Changing a minibinder against a worm glutamine synthetase

A tyrosine sat on one strand of the target site, offering a broad ring for packing and a hydroxyl for hydrogen bonding. It belonged to the GS beta-grasp domain of a probable glutamine synthetase from Caenorhabditis elegans, and facing it was an 89-residue minibinder.

Target sequence: IQATYVWIDGTGENLRSKTRTFDKLPKRIEDYPIWNYDGSSTGQAKGRDSDRYLRPVAAYPDPFLGGGNKLVMCDTLDHQM

Starting binder: NNYDYKGYKIVEQSPQKKKRKGNVDVFAVNIKYREIGDEDPDNYILRPTIIVIKTDKKGRIVKMEQIFERVKSESDTDDVMDYYLKKYQ

Co-folded model of the target and the binder:
């Protein structure tokens, strides 16, 4: 199953996405895994703390990939902790 | 892009807000712009970016729209989100 994580980038003007493959997905959005990304490449962060995290907040049947695949709307976090 | 127009730059993106009513989800983030060289934390322009997703009864996306607004305060963003929740019913 492919889950495409979608988020608003650091400019606020662009939707960004990355696709992750899972054996199966949780039923509840709260149990979807948090995923990290490099915030420097998307305008989200500067300096040494460039890591950012994608927190799933809603999932939908993926309208592009179809099947059991998901489009996952995400919040961005500075730190998982 | 216009986020860096004529002496302004993006200095902060707020945590995302989410609201739901019926088959409509509304997400919003506030973007703060500050004049280059201005270090006053209270002196900024506030512009939320809003995503509206409407689904059918099977949960499939039938509309997805990105909207840019300008507000006086972060609490005004909640009012804008409520407006789009009602509009897309």
């Amino acid at each position: 199953i492919q889950a495409t994580y979608v988020w608003i980038d650091g400019t606020g003007e662009n939707l960004r996405s990355k696709t992750r493959t899972f054996d199966k997905l949780p039923k509840r959005i709260e149990d979807y895994p948090i995923w990290n990304y490099d915030g420097s490449s998307t305008g989200q962060a500067k300096g040494r703390d460039s890591d950012r995290y994608l927190r799933p907040v809603a999932a939908y049947p993926d309208p592009f990939l179809g099947g059991g695949n998901k489009l996952v709307m995400c919040d961005t976090l500075d730190h998982q902790m | 892009n216009n986020y860096d127009y004529k002496g302004y730059k993006i200095v902060e993106q707020s945590p995302q807000k989410k609201k739901r009513k019926g088959n409509v989800d509304v997400f919003a983030v506030n973007i703060k712009y500050r004049e280059i060289g201005d270090e006053d934390p209270d002196n900024y322009i506030l512009r939320p970016t809003i995503i509206v997703i409407k689904t059918d009864k099977k949960g499939r996306i039938v509309k997805m729209e990105q909207i840019f607004e300008r507000v006086k305060s972060e609490s005004d963003t909640d009012d804008v989100m409520d407006y789009y929740l009602k509009k897309y019913q």

All structures and binding effects here were computed, not measured in an experiment.

At the start, the binder's Asp25, Ile53, Thr55 and Ile61 surrounded that tyrosine, Tyr60. Binder strands also covered the target's hydrophobic Ile8, Leu15, Val57 and Met73, while binder Arg47 formed a salt bridge with target Glu13. Each trial changed the running best, initially this design, and was compared with it.

Trial 1. The binder's Gln16 was changed to His and Phe27 to Lys. Gln16, in a loop, had rested against target Asp75, and Phe27, on the third strand, had covered target Val57, Ala58 and Met73. This form was predicted to grip the target less tightly and was dropped. It could not be placed on the target with confidence, so its contacts were unknown. Putting a charge on a hydrophobic patch was a plausible cost, though His16 may have contributed.

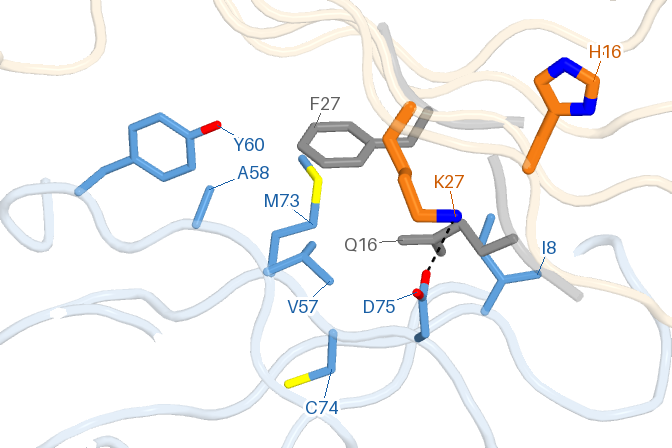
Phe27 to Lys and Gln16 to His, with old side chains in gray, new ones in orange, and target residues including Val57, Ala58, Met73 and Asp75 in blue. In every panel, a dashed line is a polar contact in that particular model; a bond that most other predictions lack is treated as absent in the text.

Trial 2. Glu12 went to Tyr on the binder's first strand, and Ile31 to Lys on the third. Glu12 had no stable partner, while Ile31 had touched target Gly12. Predicted binding hardly changed, and the starting design stayed. Tyr12 found no partner either, but Lys31 hydrogen-bonded to the backbone of target Asp9 and Gly12. Binder Tyr33 gained contact with target Glu13, while binder Thr49 lost its hold on target Gly12, so gains and losses may have cancelled.

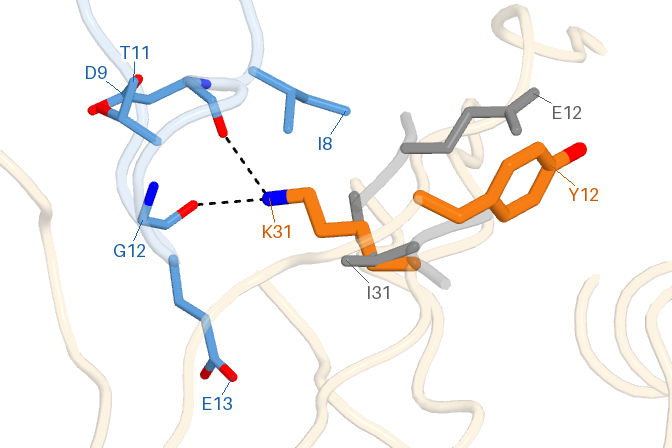
Ile31 to Lys and Glu12 to Tyr, with target Asp9, Thr11, Gly12 and Glu13.

Trial 3. Three binder loop residues changed: Asn2 to Leu, Gln16 to Met and Arg60 to Asn. Only Gln16 had made a lasting contact, with target Asp75. The resulting binder was predicted to outbind the running best by a wide margin, and all three changes were carried forward. Met16 lay across target Met73, Cys74 and Asp75, and its backbone hydrogen-bonded to Asp75. Leu2 had no stable contact, and Asn60 only grazed target Pro61. A flexible, nonpolar methionine filling out the interface was the likeliest explanation, although it was not tested alone.

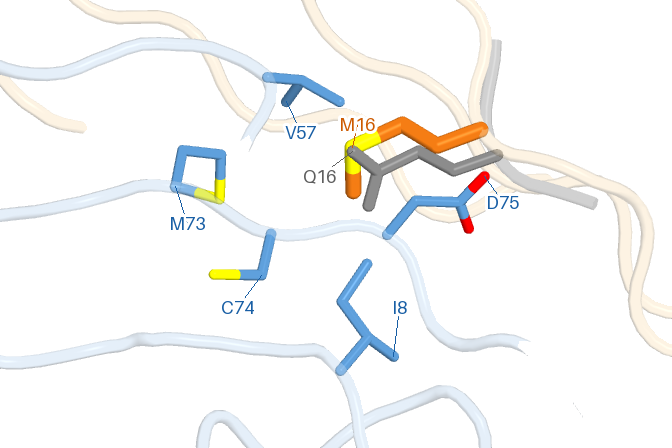
Gln16 to Met, with target Met73, Cys74 and Asp75.

Trial 4. The binder's Gly59 was changed to Tyr and Phe68 to Tyr. The loop glycine had brushed target Tyr60 and Pro61, and Phe68, on the fifth strand, had leaned on target Glu13. The pair yielded a binder expected to grip far less firmly, and it was discarded. It sat differently on the target, with Tyr68 against target Ile8, Glu13, Asn14 and Leu15, and Tyr59 without a steady partner. The loop may have needed glycine's flexibility, but the added hydroxyl at position 68 could also have mattered.

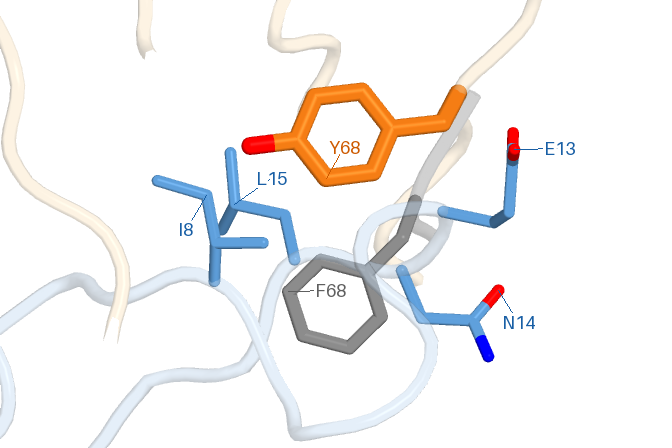
Phe68 to Tyr, with the old binder laid onto the new pose beside target Ile8, Glu13, Asn14 and Leu15.

Trial 5. The only change was Phe27 to Tyr, adding a hydroxyl to the binder ring that covered target Val57, Ala58 and Met73. The tyrosine form gripped less tightly in the prediction, so Phe27 stayed. The binder shifted, and Tyr27 met target Pro63 instead. The original patch probably suited a wholly nonpolar ring, which would also fit the lysine result in trial 1.

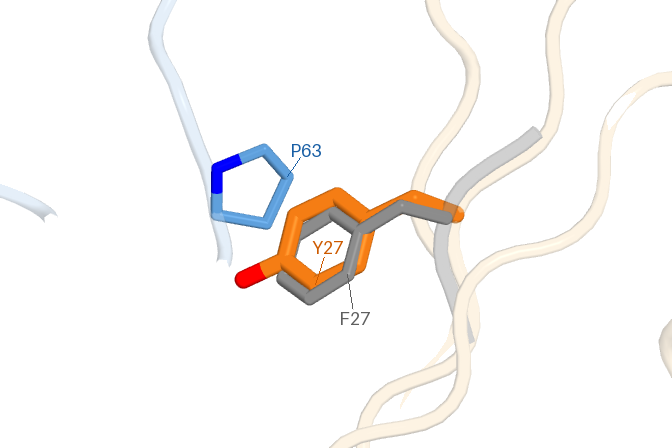
Phe27 to Tyr, with the old binder laid onto the new pose beside target Pro63.

Trial 6. The binder's Met16 went back to Gln, and Gln66 to Arg. Met16 had spanned target Met73 through Asp75, and Gln66, on the fifth strand, had hydrogen-bonded to the backbone of target Glu13. Computed binding decreased, and neither change was kept. Arg66 preserved that backbone bond. Gln16 bonded to the backbone of target Cys74 and touched Asp75, but no longer packed against Met73. This again suggested that nonpolar contact mattered at position 16, without ruling out a cost from Arg66.

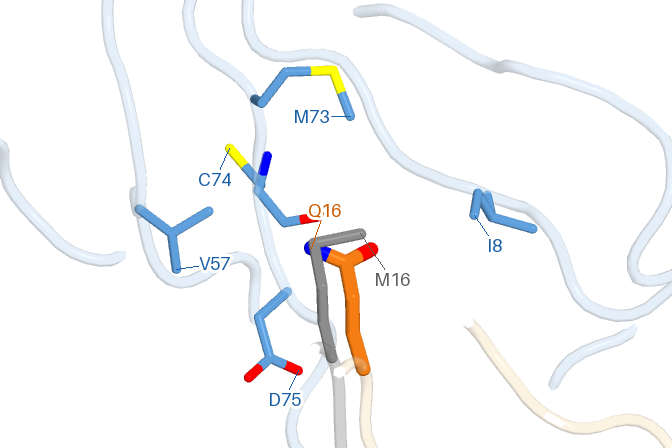
Met16 to Gln, with target Met73, Cys74 and Asp75.

Trial 7. Ile10, which lay on the binder's first strand against target Thr11, was changed to Pro. The binder with Pro10 was predicted to outbind the running best and replaced it. The proline rested on target Gly10. Its compact, rigid ring may have suited the close approach that a glycine allows, though this small shift in contacts did not fully explain the gain.

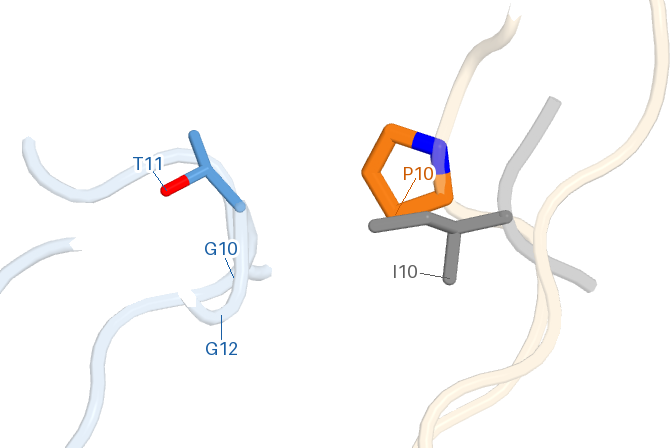
Ile10 to Pro, with target Gly10, Thr11 and Gly12.

Trial 8. On the binder's fourth strand, Ile53, a neighbor of target Tyr60, was changed to Trp. This yielded a binder expected to grip about as firmly, so Ile53 remained. Trp53 kept the Tyr60 contact and reached target Leu71 and Met73 as well. The cost of fitting a bulky ring may have offset the extra surface it covered.

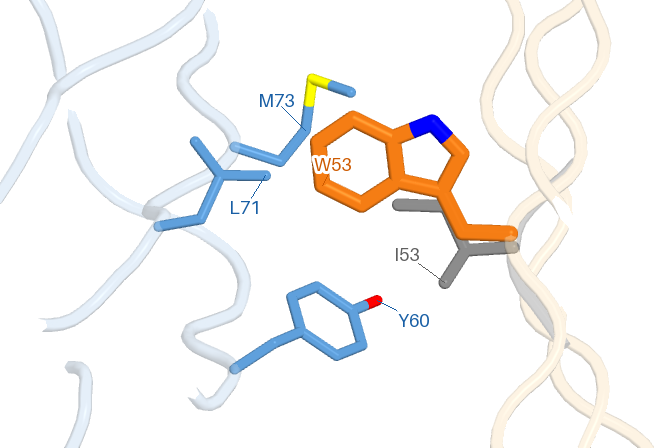
Ile53 to Trp, with target Tyr60, Leu71 and Met73.

Trial 9. The binder changes were Leu2 to Arg, Gln13 to Phe and Gln66 to Asn. In the running best, Leu2's backbone and Gln66 both hydrogen-bonded to target Glu13, while Gln13, on the first strand, skimmed target Ile8 through Gly10, Gln44 and Thr76. This form was modelled to grip about as tightly and was not kept. Phe13 settled on target Gly10 and Gly12, the shorter Asn66 touched target Leu15, and Arg2 had no stable partner. New packing perhaps balanced the lost hydrogen bonds.

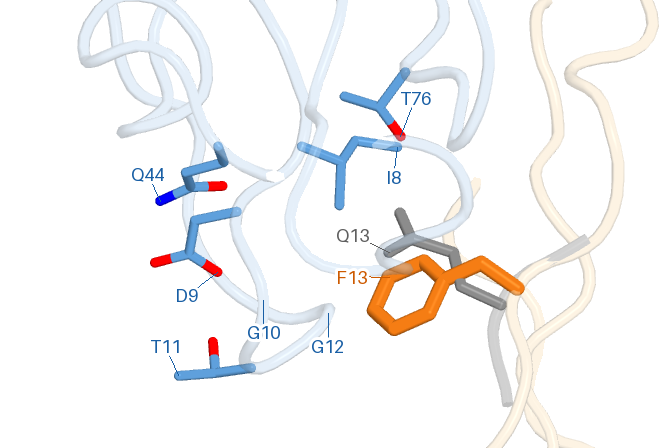
Gln13 to Phe, with target residues including Gly10, Gly12 and Thr76.

Trial 10. The binder's Gln13 was changed to Lys and Ile31 to Val. Gln13 had only skimmed the target, and Ile31 had rested on target Gly12. Predicted binding increased slightly, and both changes were carried forward. Lys13 hydrogen-bonded to target Thr76 and the backbone of target Ile8, while Val31 just brushed target Thr11 and Gly12. Lysine's reach may have turned loose contacts into defined bonds, though its effect could not be separated from valine's.

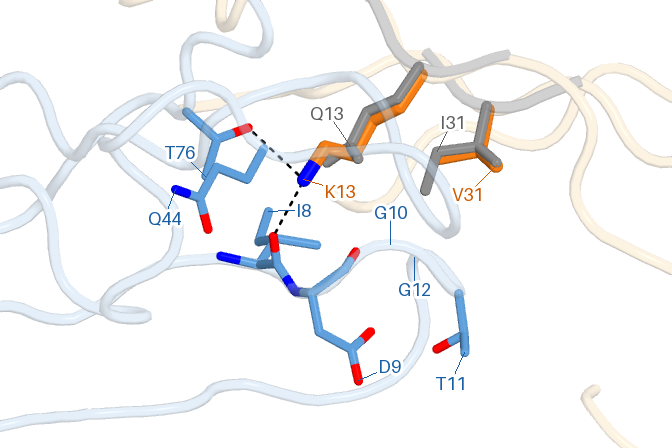
Gln13 to Lys and Ile31 to Val, with target Ile8, Thr11, Gly12 and Thr76.

Trial 11. The binder's Leu2 went to Asn, Lys13 to Pro and Ile51 to Leu. Leu2 had been lying against target Glu13, Lys13 had bonded to target Ile8 and Thr76, and Ile51, on the fourth strand, had covered target Ile8, Leu15 and Met73. This binder was predicted to fall far short of the running best and was dropped. Asn2 lost contact, Pro13 only grazed target Gly10, and Leu51 no longer reached target Ile8. Proline cannot donate hydrogen bonds and may have distorted the strand here, but any of the three losses could have counted.

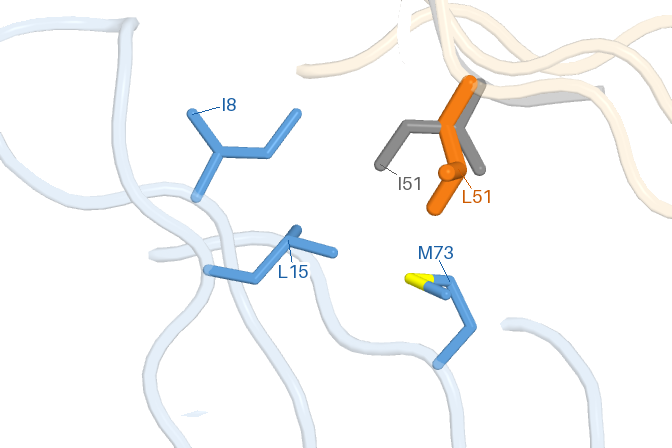
Ile51 to Leu, with target Ile8, Leu15 and Met73.

Trial 12. Thr49, on the binder's fourth strand, was changed to Pro. It had touched target Ile8 and hydrogen-bonded to the backbone of target Gly12. The change yielded a binder with a less firm predicted grip, so Thr49 stayed. Pro49 touched both residues but made no hydrogen bond, and binder Val29 and Ile51 lost contact with target Ile8 and Leu15, respectively. Proline probably disturbed the sheet as well as removing a bond.

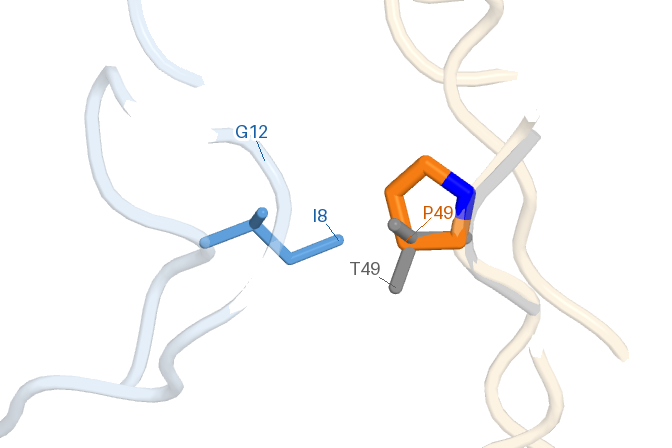
Thr49 to Pro, with target Ile8 and Gly12.

Trial 13. The binder's loop residue Asn60, which grazed target Pro61, was changed to Lys. The lysine form was predicted to grip about as tightly, and Asn60 was retained. Lys60 made no lasting contact, like the arginine originally there, suggesting that this position contributed little.

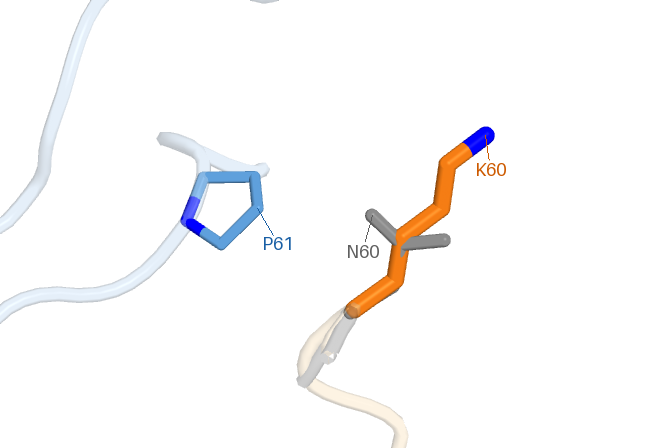
Asn60 to Lys, with target Pro61.

Trial 14. The binder changes were Lys13 to Arg, Met16 to Tyr and Ile61 to Met. Lys13 had bonded to target Ile8 and Thr76, Met16 had spanned target Met73 through Asp75, and Ile61, in a loop, had touched target Tyr60 and Pro63. Computed binding decreased sharply, and none was kept. Yet Arg13 and Tyr16 held the old contacts and added hydrogen bonds to the target backbone. Met61 traded target Pro63 for Leu71, and binder Ile51 lost target Met73. The contacts did not explain so large a drop, though crowding by bigger side chains was possible.

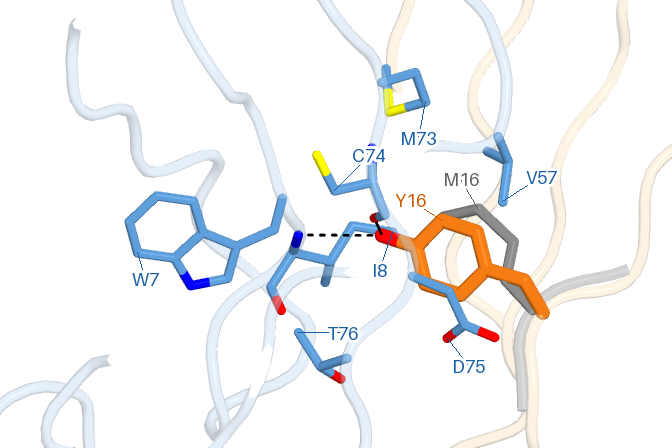
Met16 to Tyr, with target Ile8, Met73, Cys74 and Asp75.

The best design overall came from trial 10. It carried Asn2 to Leu, Ile10 to Pro, Gln13 to Lys, Gln16 to Met, Ile31 to Val and Arg60 to Asn. Its interface was modelled with confidence, and its predicted binding was far better than the start's.

Final binder: NLYDYKGYKPVEKSPMKKKRKGNVDVFAVNVKYREIGDEDPDNYILRPTIIVIKTDKKGNIVKMEQIFERVKSESDTDDVMDYYLKKYQ

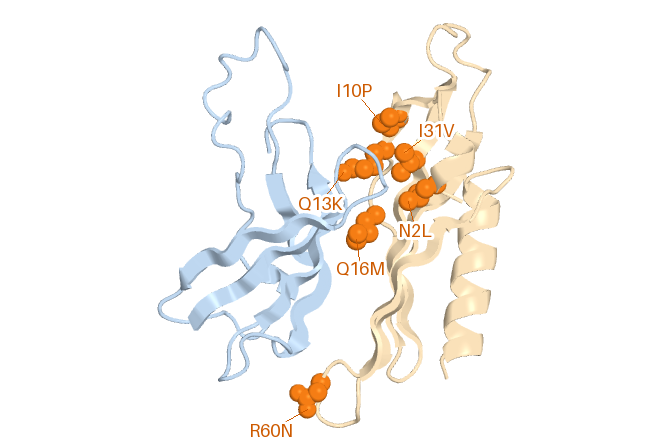
The final complex, with the target in pale blue, the binder in pale orange and side chains that differ from the start as orange spheres.

For this target, the predictions favored a nonpolar binder face: Phe27 over target Val57, Ala58 and Met73, Val29 and Ile51 around target Ile8, and Ile53 and Ile61 against target Tyr60. They favored Pro10 beside the target's glycine-rich loop and a hydrogen-bonding Thr49. The best design also had a flexible, nonpolar Met16 and a long, polar Lys13, though both were only ever changed alongside other residues. Polar contacts completed the interface, with binder Asp25 meeting target Tyr60, binder Lys18 the backbone of target Val57, and binder Arg47 and Gln66 holding target Glu13.

The predictions argued against a polar group at binder position 27 and proline at 49. Less certainly, since these came in combinations, they disfavored proline at 13, tyrosine at 59 or 68, and replacing Met16, Ile51 or Ile61. Larger side chains that touched more of the target were not enough to improve predicted binding.